A nanobody on the acidic strand and tryptophan helix of BolA

The target is BolA, a cell division protein from Gammaproteobacteria; the sequence used here may be one domain of the whole. The binder is a nanobody of 113 residues. All structures and all outcomes described below are computed, not measured, so a real experiment could disagree with any of them.

Target sequence: MNKPEIAPIDHADITQRIVEQLPGAEVDVEGEDCNATVTVISDRFEGLASVKRQQMVLAGFADVLASGRLHALSVKPYTLAEWNERHTNLVQISL

Starting binder sequence: DVQLQASGGGSVQAGGSLRLSCVASQNISNFRVFGWYRQVPGSQRERVALIMSGRSRLAGSVEGRFTISRDNAKNSIYLQMNNLKPEDSAVYYCRAQSGDEYWGQGTQVTVSS

Computed backbone of the complex, before any changes:
């Protein structure tokens, strides 16, 4: 495991940046070192394609991606209705 | 500062049931994400259950057998484990998150065939 020269972004900072970008969003952060996967639930995603939703989340991370504090951010964006769907299998909502 | 105390582990024969509990040291009604993870020595820790936005999700390997729940009045998170299998043997850790994340100390579950 290679340590970066700069301390990796912590999970609380990831959450804060997303909530600032998407007020009221619920965020789960997983990952180690400089890589993170976020599940983001926000009704601001309603009517938007996956690429647009991911762009909205990533907009708040340009500096830390450039500096290397974050190497990769995978985004799983959902509206609340999508998250609550009864028959969503695990492939559709990963743990 | 929040502390999580996990309990309820033990030894059980295959097909048995256990209920894990995770009690928080302070009010967690404003926390948004809760989960249970498990780890076998030499393997990566895996998430088996999640509550997010009031909805529970289970990993495919435990779906239909495990149930995660929370009780805000008791500041507790639970994992009901039914029809246990030897491959469910692991140390189980609870997690709670609201920006910062907090972990329980772990509770051992051992399932014998």
């Amino acid at each position: 495991m290679n340590k970066p020269e700069i301390a990796p972004i912590d999970h609380a900072d990831i959450t804060q940046r997303i909530v600032e970008q998407l007020p009221g969003a619920e965020v789960d952060v997983e990952g180690e070192d400089c890589n993170a996967t976020v599940t983001v639930i926000s009704d601001r995603f309603e009517g938007l394609a996956s690429v647009k939703r991911q762009q909205m989340v990533l907009a708040g991370f340009a500096d830390v991606l450039a500096s290397g504090r974050l190497h990769a951010l995978s985004v799983k964006p959902y509206t609340l209705a999508e998250w609550n769907e009864r028959h969503t299998n695990l492939v559709q909502i990963s743990l | 500062d929040v502390q999580l105390q996990a309990s309820g582990g033990g030894s059980v024969q295959a097909g048995g049931s256990l209920r894990l509990s995770c009690v928080a040291s302070q009010n967690i009604s404003n926390f948004r994400v809760f989960g249970w993870y498990r780890q076998v020595p030499g393997s990566q820790r895996e998430r088996v259950a999640l509550i997010m936005s009031g909805r529970s999700r289970l990993a495919g390997s435990v779906e239909g057998r495990f149930t995660i729940s929370r009780d805000n009045a008791k500041n507790s998170i639970y994992l009901q484990m039914n029809n246990l299998k030897p491959e469910d043997s692991a140390v189980y850790y609870c997690r709670a998150q609201s920006g910062d994340e907090y972990w329980g100390q772990g509770t051992q579950v051992t399932v014998s065939s």

Residues are numbered sequentially along each chain, not by an antibody scheme. The site on the target combines two kinds of surface. One is a strand rich in acid, running from Glu26 through Val27, Asp28 and Val29 to Glu30, with Thr39 and Ile41 nearby. The other is helical and includes Trp83 and Asn84, with His11, Ala12 and Thr15 on a separate helix. In the starting model, the binder's Arg47 and Arg95 form salt bridges to the acidic strand. Met52, in CDR2, lies against both the strand and Trp83, while Glu101, in CDR3, hydrogen-bonds to His11. Each variant below is compared with the parent sequence, meaning the best design up to that point.

The first variant combines lysine in place of Leu50, aspartate in place of Ser53 and isoleucine in place of Gln97. The affinity conferred by these replacements is predicted to trail that of the parent sequence by a wide margin, and the parent is kept. In the parent, Leu50 rests on the target's Trp83 and Leu95, Ser53 hydrogen-bonds to Glu26 through both backbone and side chain, and the Gln97 side chain bonds to the backbone of Val27. The variant's complex is not modelled with confidence. Aspartate probably suits position 53 poorly because it sets a negative charge near Glu26, but the three effects cannot be separated.

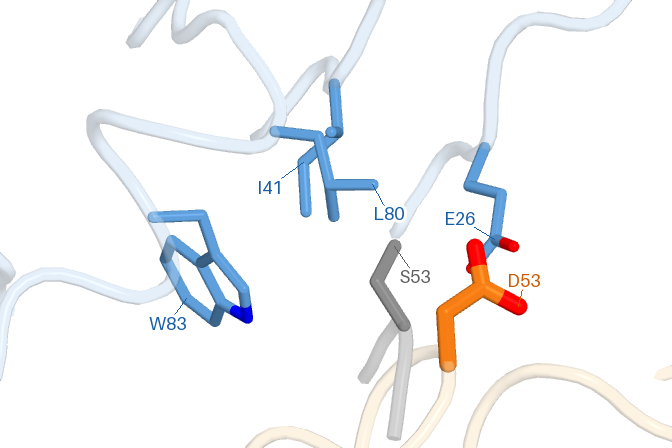
Aspartate (orange) in place of the binder's Ser53 (gray), laid onto the earlier design's pose, with target residues Glu26, Ile41, Leu80 and Trp83 in blue. Dashes in these pictures mark polar contacts in a single prediction; the description keeps to bonds found in a majority of the models.

The next variant has glycine in place of Leu50, leucine in place of Arg55 and glutamate in place of Gln97. Against the parent sequence, this trio likely loses on binding, and heavily; the parent stands. The parent's Arg55 lies along Trp83 and Asn84 and hydrogen-bonds to the backbone of Asn84, although the target's Arg86, of like charge, is close. No reliable placement is predicted for the variant. Glycine at position 50 probably costs something, since it has no side chain to cover Trp83, but its share of the loss is unknown.

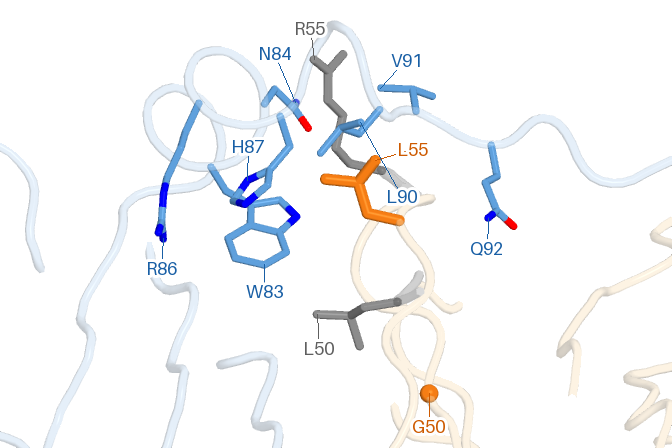
Leucine in place of Arg55 and glycine in place of Leu50, near target residues Trp83, Asn84, Arg86, His87 and Leu90.

A single replacement follows: phenylalanine in place of Ala59, at the end of CDR2. With it, binding to the target is predicted to be much weaker than for the parent sequence, which is retained. Ala59 only grazes the target's Leu90 and Leu95, and the model gives no dependable position for its successor. The likely reason is bulk, a large ring being harder to fit where a methyl group sat.

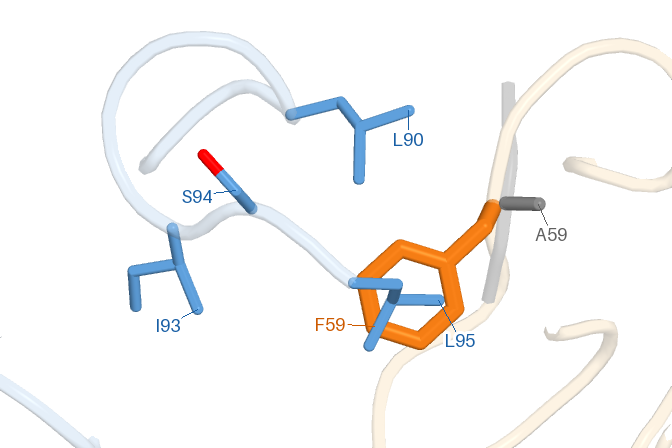
Phenylalanine in place of Ala59, laid onto the earlier design's pose, with target residues Leu90, Ile93, Ser94 and Leu95.

Another variant joins leucine in place of Arg32, leucine in place of Ser53 and glutamate in place of Leu58. Judged against the parent sequence, its predicted hold on the target is far looser, and the parent is unchanged. Arg32, in CDR1, lies against Glu26, while Leu58 makes only slight contact with Leu90 and Leu95. The variant's interface cannot be modelled confidently. Leucine at position 32 probably hurts by removing a positive charge beside an acid, though any of the three could dominate.

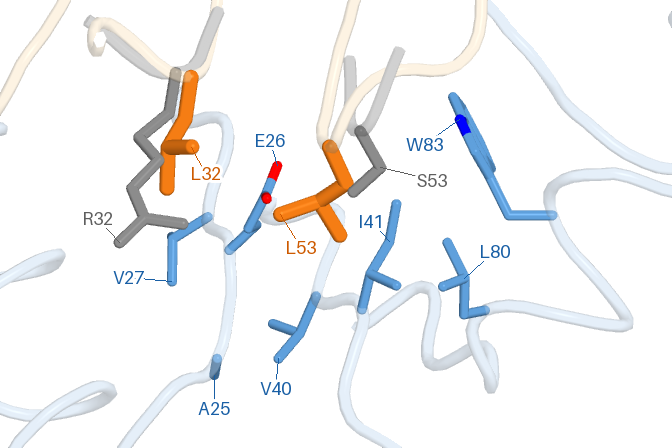
Leucine in place of both Ser53 and Arg32, laid onto the earlier design's pose, near target residues Glu26, Val27, Ile41 and Trp83.

Leucine in place of Arg32 returns in the next variant, now with tryptophan in place of Arg57 and proline in place of Gly99. The affinity conferred by this set is predicted to fall far short of the parent sequence's, so the parent remains. The Arg57 side chain hydrogen-bonds to the backbone of Trp83 and lies against that residue; Gly99 merely brushes His11, Ala12 and Thr15. The modelled complex is again uncertain. Tryptophan could still offer an aromatic face to Trp83, but it lacks arginine's charge, which may be part of the cost.

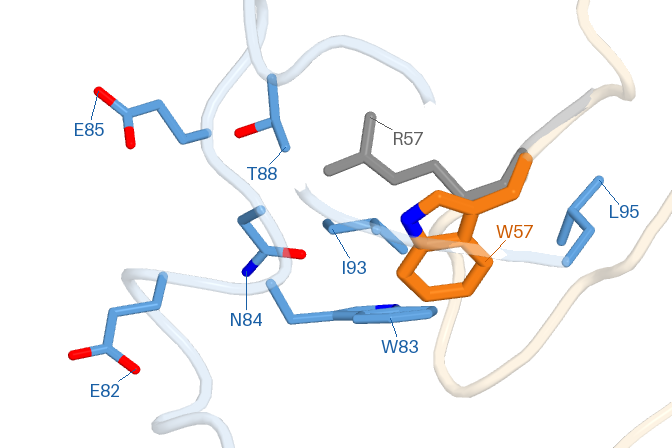
Tryptophan in place of Arg57, laid onto the earlier design's pose, with target residues Trp83, Asn84, Glu85, Thr88 and Ile93.

Position 59 is then tested with serine in place of Ala59, alone. Against the parent sequence, this replacement likely loses on binding, and the parent is kept. The binder shifts in its predicted pose, and Ser59 has no lasting contact with the target. Arg55 gains a hydrogen bond to the Asn84 side chain, while Arg47 no longer lies against Glu30. A polar hydroxyl probably gains little beside Leu90 and Leu95.

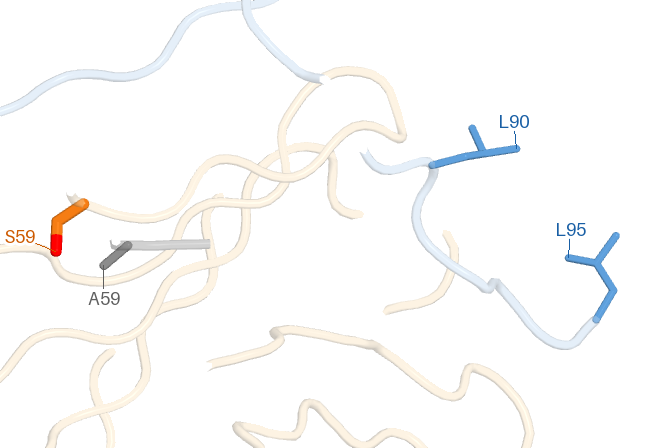
Serine in place of Ala59, with target residues Leu90 and Leu95.

Three neighbours in CDR3 change next: aspartate in place of Ser98, isoleucine in place of Gly99 and asparagine in place of Asp100. With these in place, binding to the target is predicted to be stronger than for the parent sequence, and the variant becomes the new parent. Ile99 now lies against Ala12 and Gln16, where glycine had only grazed the helix. Asp98 touches Thr15 lightly, and Asn100 keeps the slight contact with Ala12 that Asp100 had. The likeliest contributor is the added apolar surface of Ile99, but the three were not tested apart.

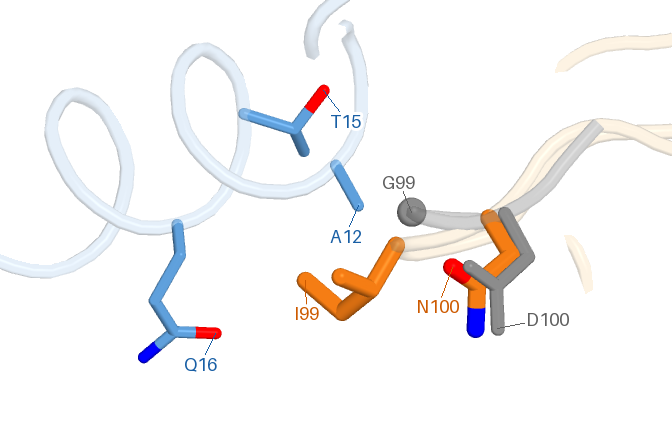
Isoleucine in place of Gly99 and asparagine in place of Asp100, near target residues Ala12, Thr15 and Gln16.

The following variant carries glycine in place of Arg32, valine in place of Arg55 and histidine in place of Arg57. Judged against the parent sequence, its hold on the target is predicted to be much looser, and the parent is carried on. Before the change, Arg32 lies against Glu26, Arg55 bonds to the backbone of Asn84, and Arg57 does the same at Trp83 while also meeting Thr88 and Leu90. Afterwards no trustworthy complex is predicted. Giving up most of three positive charges near an acidic surface is a plausible cause, without showing which arginine matters most.

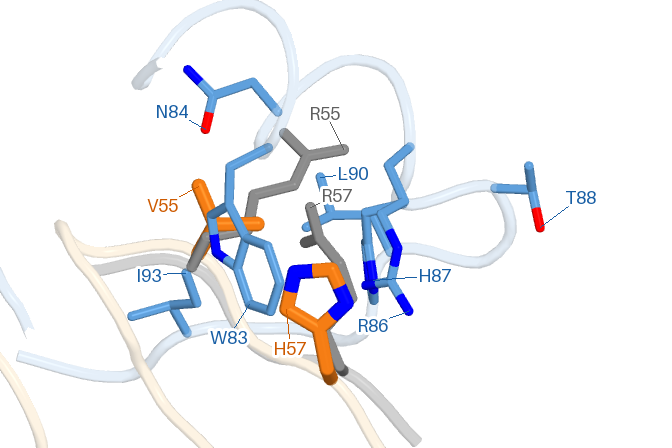
Histidine in place of Arg57 and valine in place of Arg55, with target residues Trp83, Asn84, Arg86, His87 and Leu90.

Two CDR2 replacements come together next: alanine in place of Ser53 and tyrosine in place of Leu58. The affinity conferred by the pair is predicted to exceed that of the parent sequence, and the pair is carried forward. Ala53 keeps the backbone hydrogen bond to Glu26 but gives up the one made by serine's side chain. Tyr58 only skims Leu90, much as leucine did. The contacts do not explain the gain, though they suggest that the serine hydroxyl is dispensable.

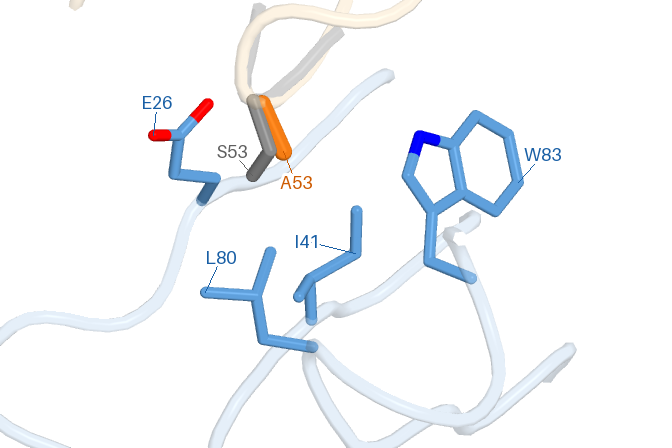
Alanine in place of Ser53, with target residues Glu26, Ile41, Leu80 and Trp83.

Another variant has asparagine in place of Arg32, tyrosine in place of Arg55 and isoleucine in place of Asp98. Against the parent sequence, it likely loses on binding by a large margin, and the parent stays. Yet many contacts survive in a shifted pose. Asn32 still lies against Glu26, Tyr55 covers Leu80, Trp83 and Asn84 and hydrogen-bonds to Asn84, Ile98 touches Thr15 lightly, and Ala53 newly meets Ile41. These contacts do not account for so large a loss; the missing charge of Arg32 beside Glu26 is one possible factor.

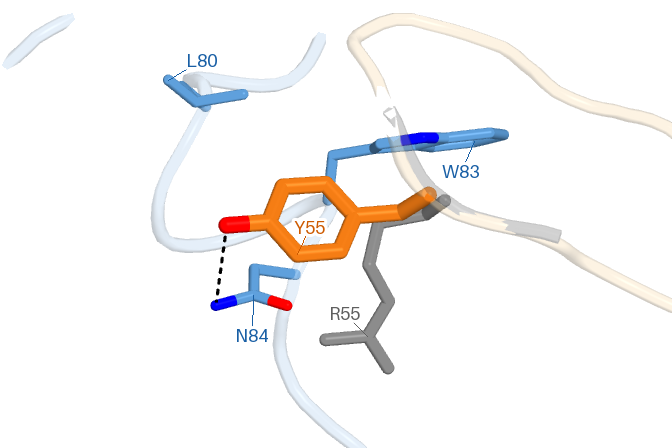
Tyrosine in place of Arg55, with target residues Leu80, Trp83 and Asn84.

Glycine in place of Arg32 is now paired with serine in place of Gln97. With both present, binding to the target is predicted to be weaker than for the parent sequence, which is retained. Gly32 scarcely reaches Glu26, and Ser97 loses glutamine's hydrogen bond to the backbone of Val27. Tyr37 also loses its hydrogen bond to Glu30, while Arg57 gains contact with His87. Both new residues are smaller, and probably too short to replace what was there.

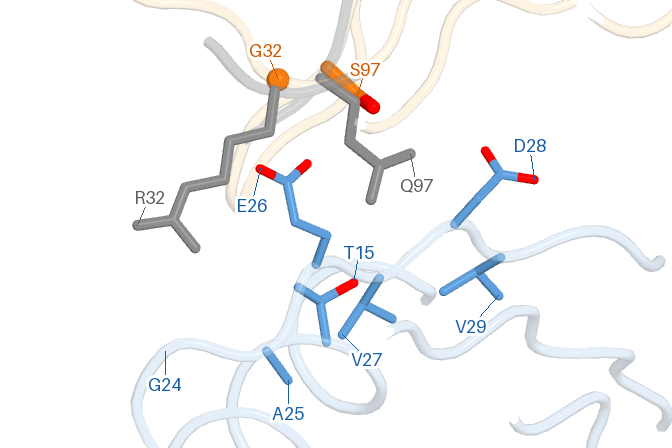
Serine in place of Gln97 and glycine in place of Arg32, near target residues Gly24, Glu26, Val27 and Asp28.

The next variant sets leucine in place of both Ala53 and Ala59. Judged against the parent sequence, its predicted hold on the target is far looser, and the parent is unchanged. Ala53 had its backbone hydrogen bond to Glu26, and Ala59 a slight touch on Leu90; neither leucine can be placed with confidence. Added bulk is the probable problem, at one position or both.

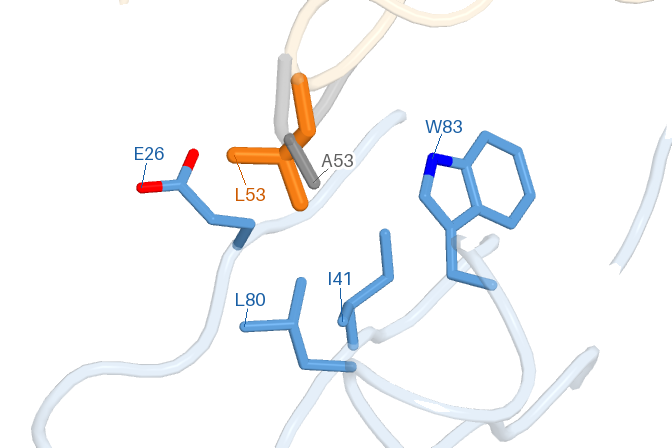
Leucine in place of Ala53, with target residues Glu26, Ile41, Leu80 and Trp83.

Valine in place of Met52 is then combined with tyrosine in place of Arg57. The affinity conferred by this pair is predicted to trail the parent sequence's by a wide margin, so the parent is kept. Met52 is the most connected residue in CDR2: its side chain meets Glu26, Val27, Asp28, Thr39, Ile41 and Trp83, and its backbone hydrogen-bonds to Trp83. The variant's binding mode is not predicted reliably. Valine is shorter and probably covers less of this surface, but tyrosine may share the blame.

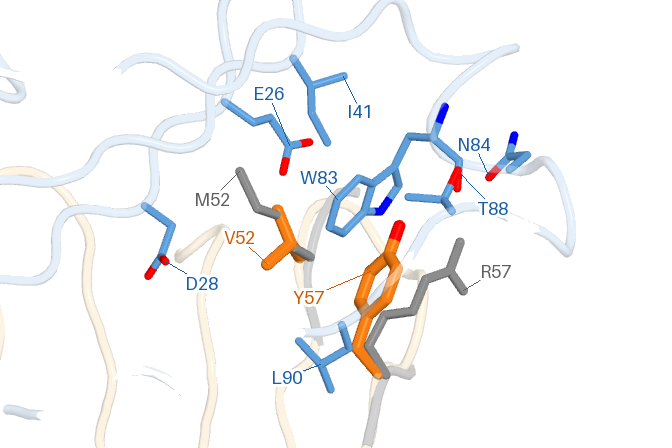
Valine in place of Met52 and tyrosine in place of Arg57, laid onto the earlier design's pose, with target residues Glu26, Asp28, Ile41, Trp83 and Asn84.

Position 53 is revisited with glycine in place of Ala53, alone. Against the parent sequence, this replacement likely wins on binding, and it is carried forward. The backbone hydrogen bond to Glu26 remains. Arg32 gains a side-chain hydrogen bond to the backbone of Gly24, and Arg55 exchanges its bond to the Asn84 backbone for one to the Asn84 side chain. Removing even a methyl group may ease crowding here.

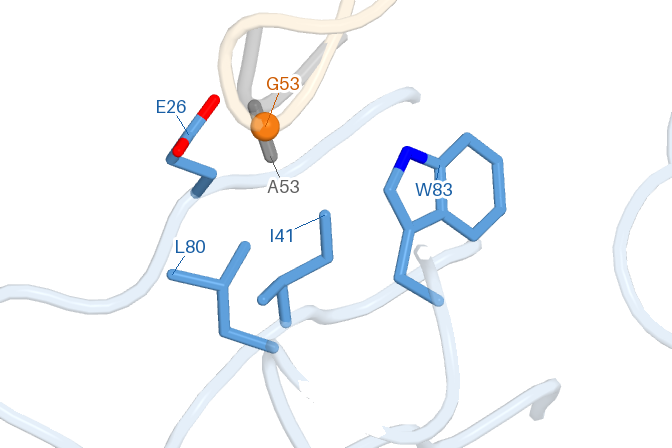
Glycine in place of Ala53, with target residues Glu26, Ile41, Leu80 and Trp83.

Another CDR2 variant unites serine in place of Met52, tryptophan in place of Arg57 and isoleucine in place of Tyr58. With these in place, binding to the target is predicted to be much weaker than for the parent sequence, and the parent stands. Arg57 had been touching Ile93 as well as Trp83, and Tyr58 lightly touching Ile93. No firm pose emerges for the variant. Serine is small and polar, probably a poor substitute for methionine's long apolar chain, though the loss belongs to the set.

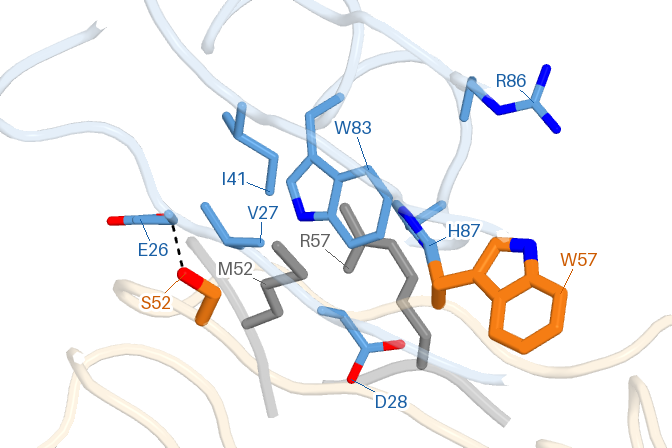
Tryptophan in place of Arg57 and serine in place of Met52, near target residues Glu26, Val27, Ile41, Trp83 and His87.

Finally, tyrosine in place of Arg57 is tried by itself. Judged against the parent sequence, the variant's hold on the target is predicted to be looser, and the parent is retained. Tyr57 hydrogen-bonds to Trp83 and lies against Trp83 and His87, but arginine's bond to the Trp83 backbone and its contact with Ile93 are gone. An aromatic ring therefore seems only a partial substitute for arginine's long, charged chain.

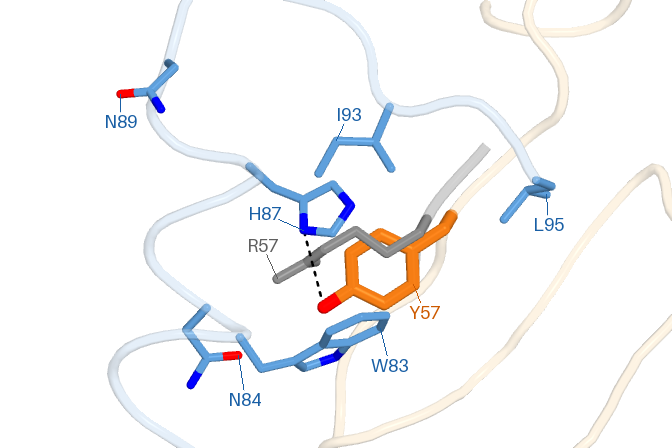
Tyrosine in place of Arg57, with target residues Trp83, Asn84, His87, Asn89 and Ile93.

The best design is thus the parent sequence that entered this last comparison. It differs from the start by glycine at 53, tyrosine at 58, aspartate at 98, isoleucine at 99 and asparagine at 100, and its predicted binding is far stronger than that of the starting sequence.

Final binder sequence: DVQLQASGGGSVQAGGSLRLSCVASQNISNFRVFGWYRQVPGSQRERVALIMGGRSRYAGSVEGRFTISRDNAKNSIYLQMNNLKPEDSAVYYCRAQDINEYWGQGTQVTVSS

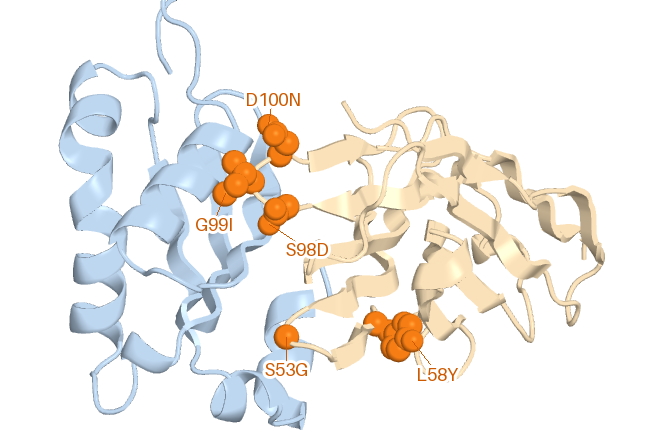
The whole final complex, target pale blue and binder pale orange, with the side chains that differ from the start shown as orange spheres.

What the predictions favor on this target is positive charge toward the acidic strand and apolar cover elsewhere. In the final model, Arg47 and Arg95 each form salt bridges to Asp28 and Glu30, and Tyr37 hydrogen-bonds to Glu30; none of the three was varied, so their importance is inferred from contacts alone. Arg32 lies against Glu26, and every variant lacking it is predicted to bind less well, though always alongside other replacements. Position 57 favors arginine: tyrosine alone is predicted to weaken binding, and tryptophan and histidine appear only in losing combinations. Arginine also looks preferable at 55, with less certainty.

Met52 bridges the strand and Trp83, and a long apolar side chain seems the safest choice there. Leu50, which lies on Trp83, and Gln97, which reaches the strand backbone, are also best left alone, although their replacements were never isolated. Position 53 wants to be very small, since its useful bond to Glu26 comes from the backbone; leucine and aspartate appear there only in losing sets. Position 59 favors alanine over phenylalanine or serine, each tested alone. On the helix bearing Ala12 and Gln16, an apolar residue such as Ile99 looks helpful, though its gain is shared with its neighbours, as tyrosine's at 58 is with the change at 53. The main things to avoid are bulk at 53 and 59, and the loss of arginine where it meets the acidic strand or the backbone of Trp83.